# Shaping a minibinder against a winged helix-turn-helix protein

The target is a DNA-binding winged helix-turn-helix protein from Sphingomonadales, possibly one domain of a larger protein.

Target sequence: MYYQPMLVRPVVSIAPFSLPIPAGDPGGKTIAFGEFLAIPAARSLTRRGEPIDIGGRAFDLLIALLRRRGTIVTKQEIMRQVWPSTVVDEGNLRFQMAALRKLLGNDRDMIKTVSGRGYVLIDDRRLLG

An 87-residue helical minibinder serves as the first baseline, the design to beat.

Starting binder: SKKIKKELLNLIEEFIEKFNSNSIFRDMLEDIKEEIEEDPDSKKYRKKTLSSFFNVALKYAKKNDPGELKKLEKMRKRFEKIMKKMQ

The two are predicted to dock like this:
């Protein structure tokens, strides 16, 4: 079972109802984007209410992009957030990005590769082009 | 340098065609192809990027899809031949 990245609610509750959700972290509840709903505390992703089976690193990657949606996030920044304790190369990021895009299906274009800089998540289809 | 870049992009396209449209490896290679097409820069970056792809792909295949290992090793050897030309 994969865990959320440090940029989104890092706290893991033993049970969802045993600890209050900390104030000042609105991303700790739910994050809506397109037809998807991500819940960082539950490490869950749904599309139109249907669950999507997502790996822990791919989920951490998604949360890293969602926290900075509309903004380019550098490969190095993403790698620090998704692999905070491990030195990995860019192939690992590229693998998880491909896995994430596959899970988004027809909405894969919400995540753009910006050559030489990083990645950006844009959830407004008018802006996707 | 432009001839070698074109040769590399053609090889990547050939590799892409050996994977199903749902393959994570195909997605990774398509992403790499796009970056190389848009980036006028360094032979070192291209070598690093594709070496990283093969390291990750071979590790994943060893664990999850051993039938892909022979294909990936063949691809790696062909890539390495082109990279020697760039040195």
């Amino acid at each position: 079972m994969y865990y959320q990245p440090m940029l989104v609610r890092p706290v893991v509750s033993i049970a969802p109802f045993s600890l209050p959700i900390p104030a000042g972290d609105p991303g700790g509840k739910t994050i809506a984007f397109g037809e998807f709903l991500a819940i960082p505390a539950a490490r869950s992703l749904t599309r139109r209410g249907e669950p999507i089976d997502i790996g822990g690193r791919a989920f951490d990657l998604l949360i890293a992009l969602l926290r900075r949606r509309g903004t380019i996030v550098t490969k190095q920044e993403i790698m620090r957030q998704v692999w905070p304790s491990t030195v990995v190369d860019e192939g690992n990021l590229r693998f998880q990005m491909a896995a994430l895009r596959k899970l988004l299906g027809n909405d894969r274009d919400m995540i753009k590769t910006v050559s030489g800089r990083g990645y950006v998540l844009i959830d407004d289809r008018r802006l996707l082009g | 340098s432009k001839k070698i870049k074109k040769e590399l992009l053609n090889l990547i396209e050939e590799f892409i065609e050996k994977f199903n449209s749902n393959s994570i490896f195909r997605d990774m290679l398509e992403d790499i192809k796009e970056e190389i097409e848009e980036d006028p820069d360094s032979k070192k970056y291209r070598k690093k990027t594709l070496s990283s792809f093969f390291n990750v792909a071979l590790k994943y295949a060893k664990k999850n899809d051993p039938g892909e290992l022979k294909k990936l090793e063949k691809m790696r050897k062909r890539f390495e031949k082109i990279m020697k030309k760039m040195q």

The site on the target combines basic residues (Lys75, Arg94, Arg101, Lys102), a largely nonpolar helical patch (Gly91, Phe95, Ala98, Ala99), the strand residues Thr113 and Tyr119, and the loop residues Asp89 and Ser115. The binder meets it mainly with its second and third helices. Every structure here is predicted, and every verdict on binding is computed from those structures, not measured.

## The Phe95 patch and the strand at Thr113

Problem: Is F25L, in the binder's second helix, tolerated without loss of predicted affinity?

Solution: Yes, predicted affinity is about unchanged. Phe25 only grazes the target's Phe95, and leucine makes no lasting contact, while the binder's Ile24 picks up the target's Lys102. The ring seems to contribute little to the interface. The baseline stays.

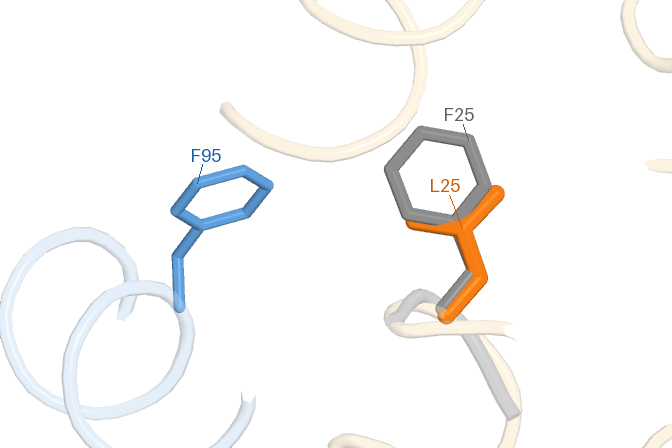
F25L beside the target's Phe95, with the old side chain gray, the new one orange and target residues blue. Each close-up shows one of several predicted models, with close polar atoms joined by dashes; some don't hold up in repeat predictions, and the text doesn't count them.

Problem: The E34Q variant, also altered in the second helix, and the baseline bind about equally in the model. True or false?

Solution: False; the variant is predicted to bind better. Glu34 has no lasting contact, whereas Gln34 hydrogen-bonds to the backbone of the target's Thr113. An amide can donate a hydrogen bond where a carboxylate cannot, which may explain the gain. Elsewhere, the binder's Ile24 reaches Ala98 and its Glu38 bonds to Ser115, though its Asn22 loses a backbone bond to Lys102. E34Q joins the baseline.

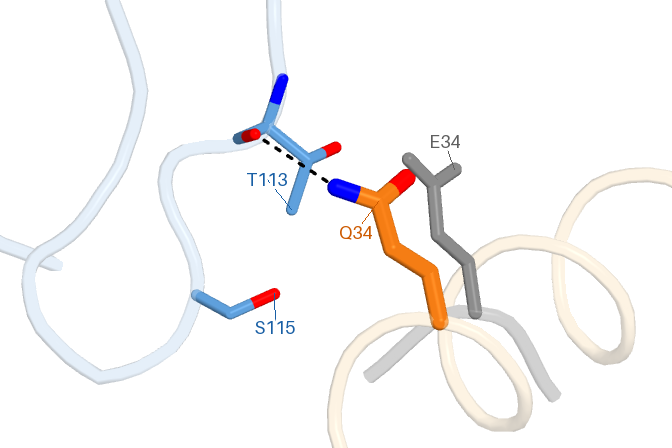
E34Q with the target's Thr113 and Ser115.

Problem: Would Y60H, in the third helix, be expected to bind better or worse than the baseline?

Solution: Neither; the prediction is about the same. Tyr60 rests against the target's Phe95, and so does histidine. A smaller ring apparently does this job adequately. Tyr60 stays.

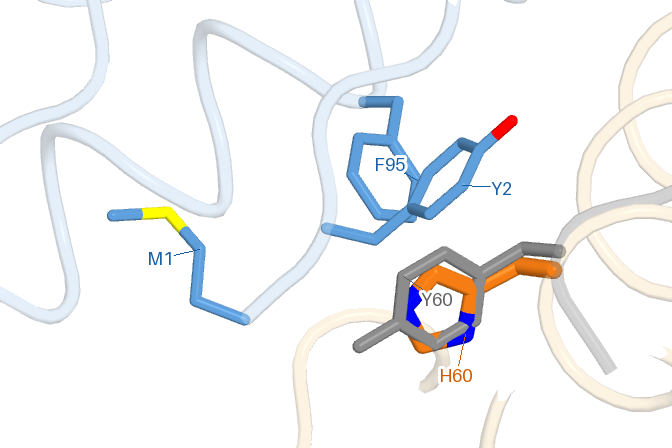
Y60H with the target's Met1, Tyr2 and Phe95.

## The charged residues and their surroundings

Problem: Can the second helix take E35D without losing predicted affinity?

Solution: Yes, with little computed change. Glu35 forms salt bridges with the target's Lys75 and Arg94, and the shorter aspartate keeps them. It trades contact with Thr113 and Ser115 for a hydrogen bond to the backbone of Gly116, while the binder's Glu38 loses its bond to Ser115. Charge seems to matter more than length here. Glu35 stays.

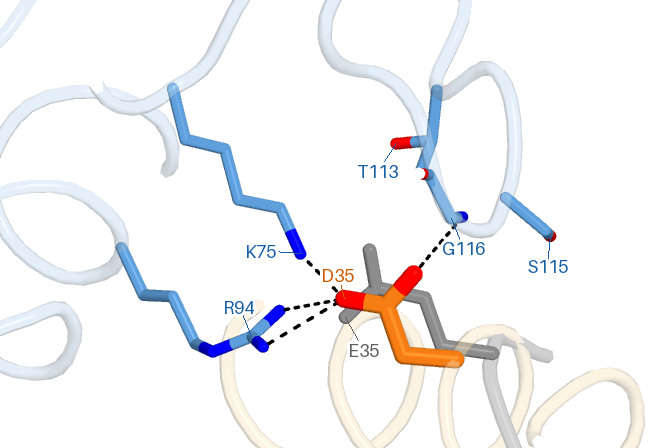
E35D among the target's Lys75, Arg94, Thr113, Ser115 and Gly116.

Problem: S52V, in the third helix, leaves modelled binding about equal to the baseline's. True or false?

Solution: False; the variant is predicted to bind worse. The Ser52 hydroxyl hydrogen-bonds to the target's Asp89 and the backbone of Gly91. Valine merely leans on Asp89, and the bond from the binder's Tyr45 to Lys75 also disappears. Methyl groups are probably poor company for a carboxylate that had a polar partner. Ser52 stays.

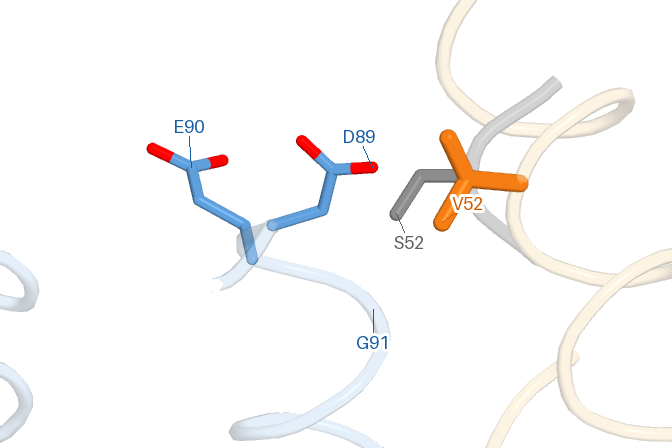
S52V with the target's Asp89, Glu90 and Gly91.

Problem: Would D31E, in the middle of the second helix, raise or lower predicted affinity?

Solution: It raises it. Asp31 already forms salt bridges with the target's Arg94 and Arg101, hydrogen-bonds to Thr113 and Tyr119, and rests on Thr113. Glutamate keeps all of this and also lies against Tyr119. Its extra methylene plausibly gives a snugger fit, even though the binder's Asp27 leaves Ala98 and its Glu35 leaves Ser115. D31E joins E34Q in the baseline.

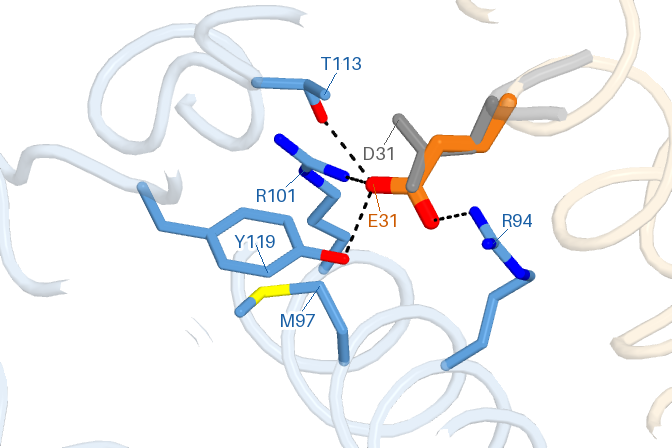
D31E among the target's Arg94, Met97, Arg101, Thr113 and Tyr119.

Problem: With Glu31 now in place, is Y60H tolerated without loss of predicted affinity?

Solution: Yes, the prediction again holds about steady. Either ring contacts the target's Phe95, so the tyrosine hydroxyl appears dispensable in this background too. The baseline is unchanged.

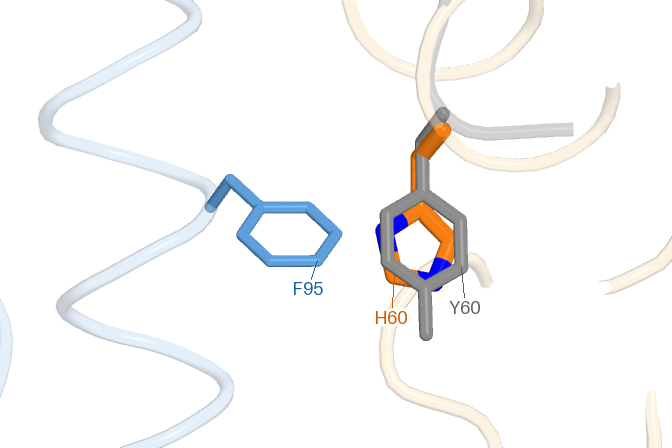
Y60H beside the target's Phe95.

Problem: The E31A variant and the baseline are predicted to bind about equally. True or false?

Solution: False; the variant is predicted to bind far worse. Alanine has neither the reach nor the charge to engage the target's Arg94, Arg101, Thr113 and Tyr119, and all those contacts from position 31 vanish. The binder's Thr49 settles against Arg94, evidently a poor replacement for that network. Glu31 stays.

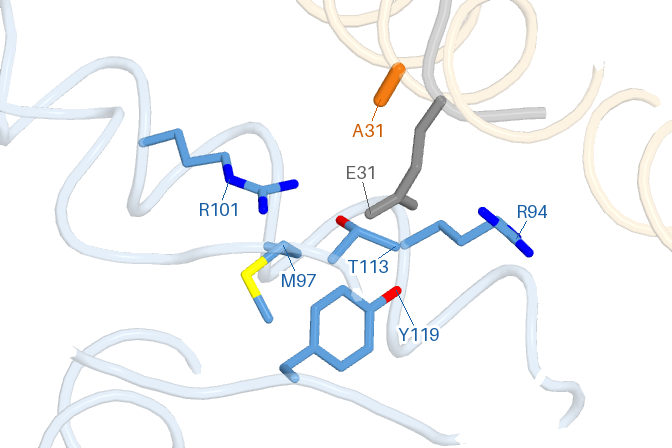
E31A with the target's Arg94, Met97, Arg101, Thr113 and Tyr119.

## The Ser115 loop and the binder's third helix

Problem: Would D39V, in the loop after the second helix, bind better or worse than the baseline in the model?

Solution: Neither; predicted binding is about the same. Asp39 makes no lasting contact. Valine touches the target's Ser115, and the binder's Gln34 gains a hydrogen bond to that serine. Extra contacts at the rim need not translate into a better design, and Asp39 stays.

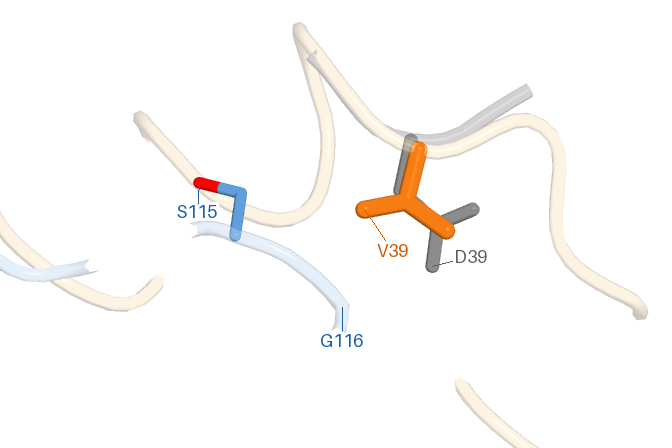
D39V near the target's Ser115 and Gly116.

Problem: Does the third helix tolerate T49S without loss of predicted affinity?

Solution: Yes, with affinity computed to be about unchanged. Threonine and serine each just brush the target's Arg94, so the lost methyl group probably does little there. Thr49 stays.

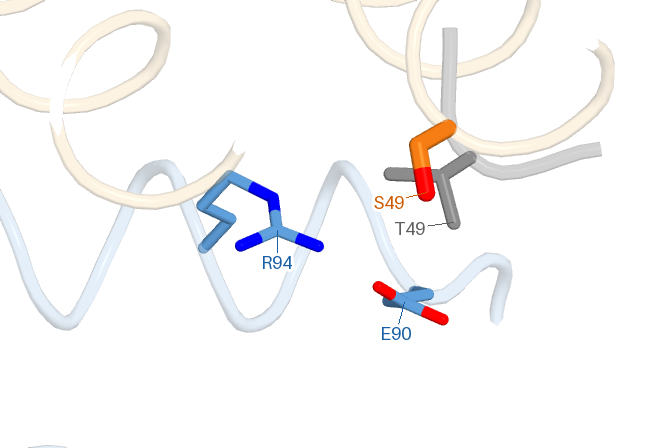
T49S near the target's Glu90 and Arg94.

Problem: V56K, further along the third helix, gives about the same modelled binding as the baseline. True or false?

Solution: False; predicted binding is far worse. Val56 nestles against the target's Gly91, Asn92 and Phe95. Lysine still touches Gly91 and Asn92 but loses Phe95, and the binder's Ser52 loses its bond to the Gly91 backbone. A long, charged side chain probably fits badly in this close, largely nonpolar spot. New contacts elsewhere, including a salt bridge from the binder's Asp27 to Arg101, do not compensate. Val56 stays.

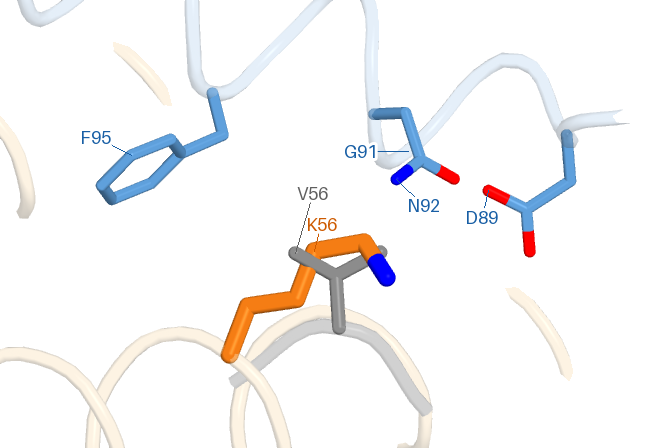
V56K with the target's Asp89, Gly91, Asn92 and Phe95.

## Acidic side chains and outlying positions

Problem: Would E35L be expected to bind better or worse than the baseline?

Solution: Far worse, by prediction. The model finds no reliable placement for this variant, so its contacts cannot be read. Leucine cannot form the salt bridges that Glu35 makes with the target's Lys75 and Arg94. Since aspartate is tolerated here, losing the negative charge is the likely cause. Glu35 stays.

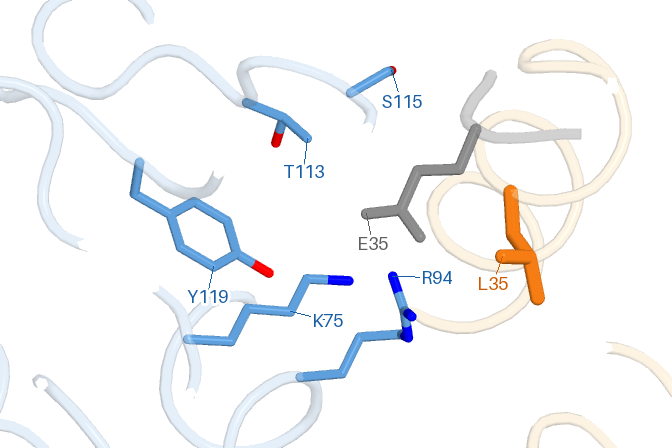
E35L, laid onto the earlier design's pose, with the target's Lys75, Arg94, Thr113, Ser115 and Tyr119.

Problem: Is E38D, at the end of the second helix, tolerated without loss of predicted affinity?

Solution: Yes, the prediction is about level. Both acids touch the target's Ser115 and hydrogen-bond to it, so this edge of the site seems to accept either length. Glu38 stays.

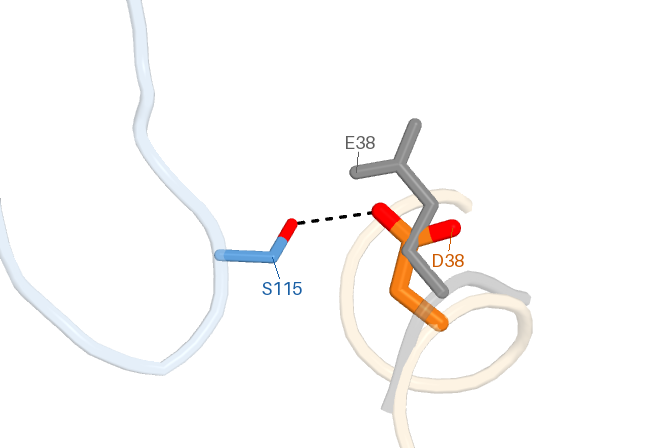
E38D beside the target's Ser115.

Problem: The F79N variant, altered in the fourth helix, and the baseline are computed to bind about equally. True or false?

Solution: True, about equally in the model. Neither side chain holds any contact with the target. Replacing a large hydrophobic residue could still affect the binder's folding, which this comparison does not settle. Phe79 stays.

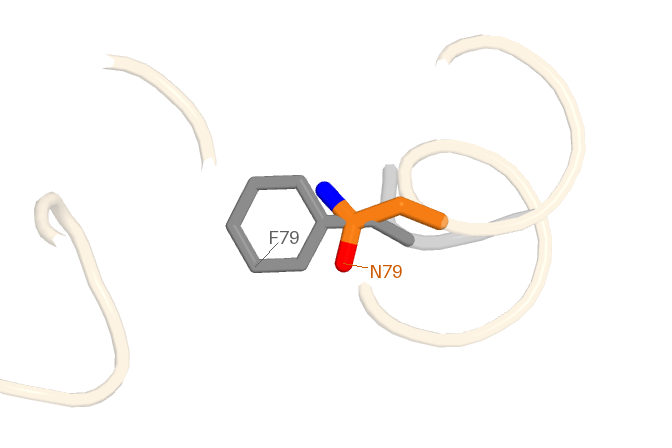
F79N, with no target residue close enough to be drawn.

Problem: Would N55D, in the third helix, strengthen or weaken predicted binding?

Solution: Neither; it comes out about the same. Asn55 only skims the target's Asp89, and aspartate makes no lasting contact, while the binder's Asp27 regains Ala98. Like charges might repel, but this position is perhaps too peripheral for that to matter. Asn55 stays.

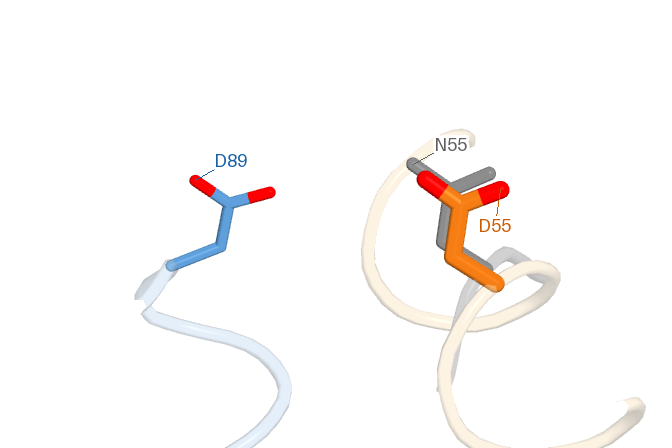
N55D near the target's Asp89.

Problem: Is E31Q tolerated without loss of predicted affinity?

Solution: No, predicted affinity falls. Glutamine is about the size of glutamate but neutral. It hydrogen-bonds to the target's Tyr119 and the backbone of Arg94, and lies against Arg94 and Met97, but the salt bridges to Arg94 and Arg101 and the bond to Thr113 are gone. The binder's Asp27 now pairs with Arg101. These substitute contacts may explain why the loss is smaller than with alanine. Glu31 stays.

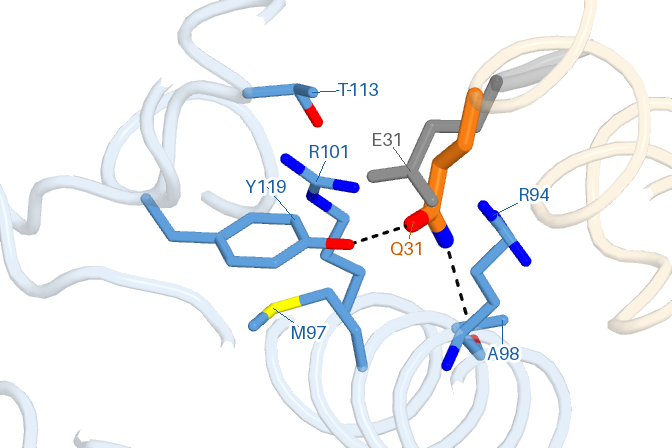
E31Q among the target's Arg94, Met97, Ala98, Arg101, Thr113 and Tyr119.

Problem: The E31R variant and the baseline bind about equally in the model. True or false?

Solution: False; the variant is predicted to bind far worse, and no trustworthy bound arrangement emerges. Arginine would put a bulky positive group where glutamate pairs with the target's Arg94 and Arg101, so repulsion and crowding are plausible causes. Glu31 stays.

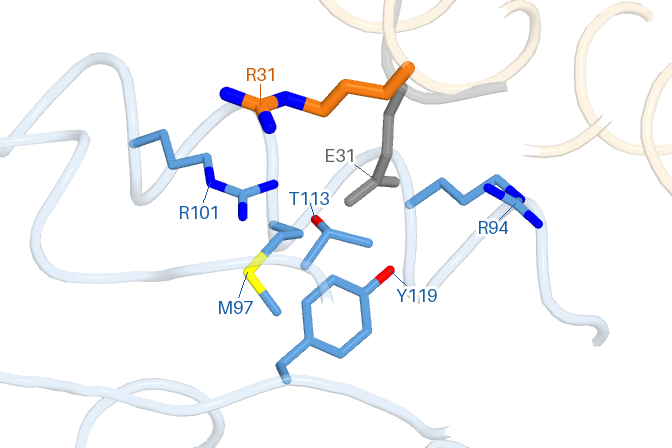
E31R with the target's Arg94, Met97, Arg101, Thr113 and Tyr119.

## What this target wants

The best design carries the mutations E34Q and D31E. It is predicted to bind better than the starting binder, and its interface is modelled with confidence.

Final binder: SKKIKKELLNLIEEFIEKFNSNSIFRDMLEEIKQEIEEDPDSKKYRKKTLSSFFNVALKYAKKNDPGELKKLEKMRKRFEKIMKKMQ

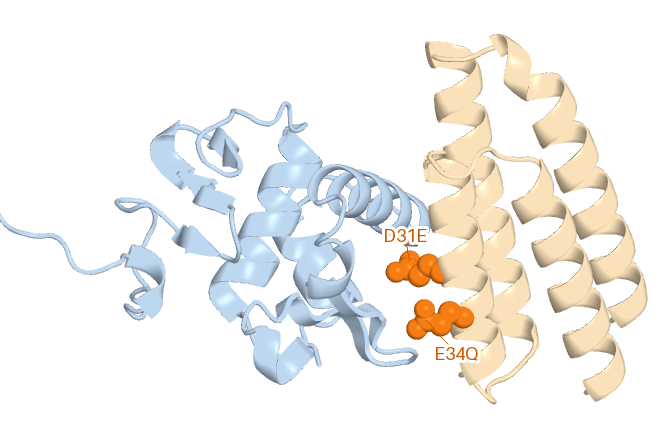
The whole final complex, with the target pale blue, the binder pale orange and the side chains that differ from the start as orange spheres.

Above all, the predictions favor acids at binder positions 31 and 35, facing the target's Arg94, Arg101 and Lys75. At 31, glutamate does best and aspartate next, while glutamine loses ground and alanine or arginine loses far more. At 35, either acid serves, but leucine should be avoided.

On the third helix, they favor a small hydrogen-bonding serine over valine at 52, by the target's Asp89 and Gly91, and compact, nonpolar valine over lysine at 56, against Phe95. Tyrosine or histidine suits position 60. The binder's Ile24, Met28 and Ile32 supply further packing around Phe95 and Arg94, though their importance is untested.

Glutamine is favored over glutamate at 34, although its bond to Thr113 is not among the final model's steady contacts, so the reason remains tentative. Positions 25, 38, 39, 49, 55 and 79 accept the substitutions tried with little predicted effect, which makes them safer places to vary than the acids, serine and valine that carry the interface.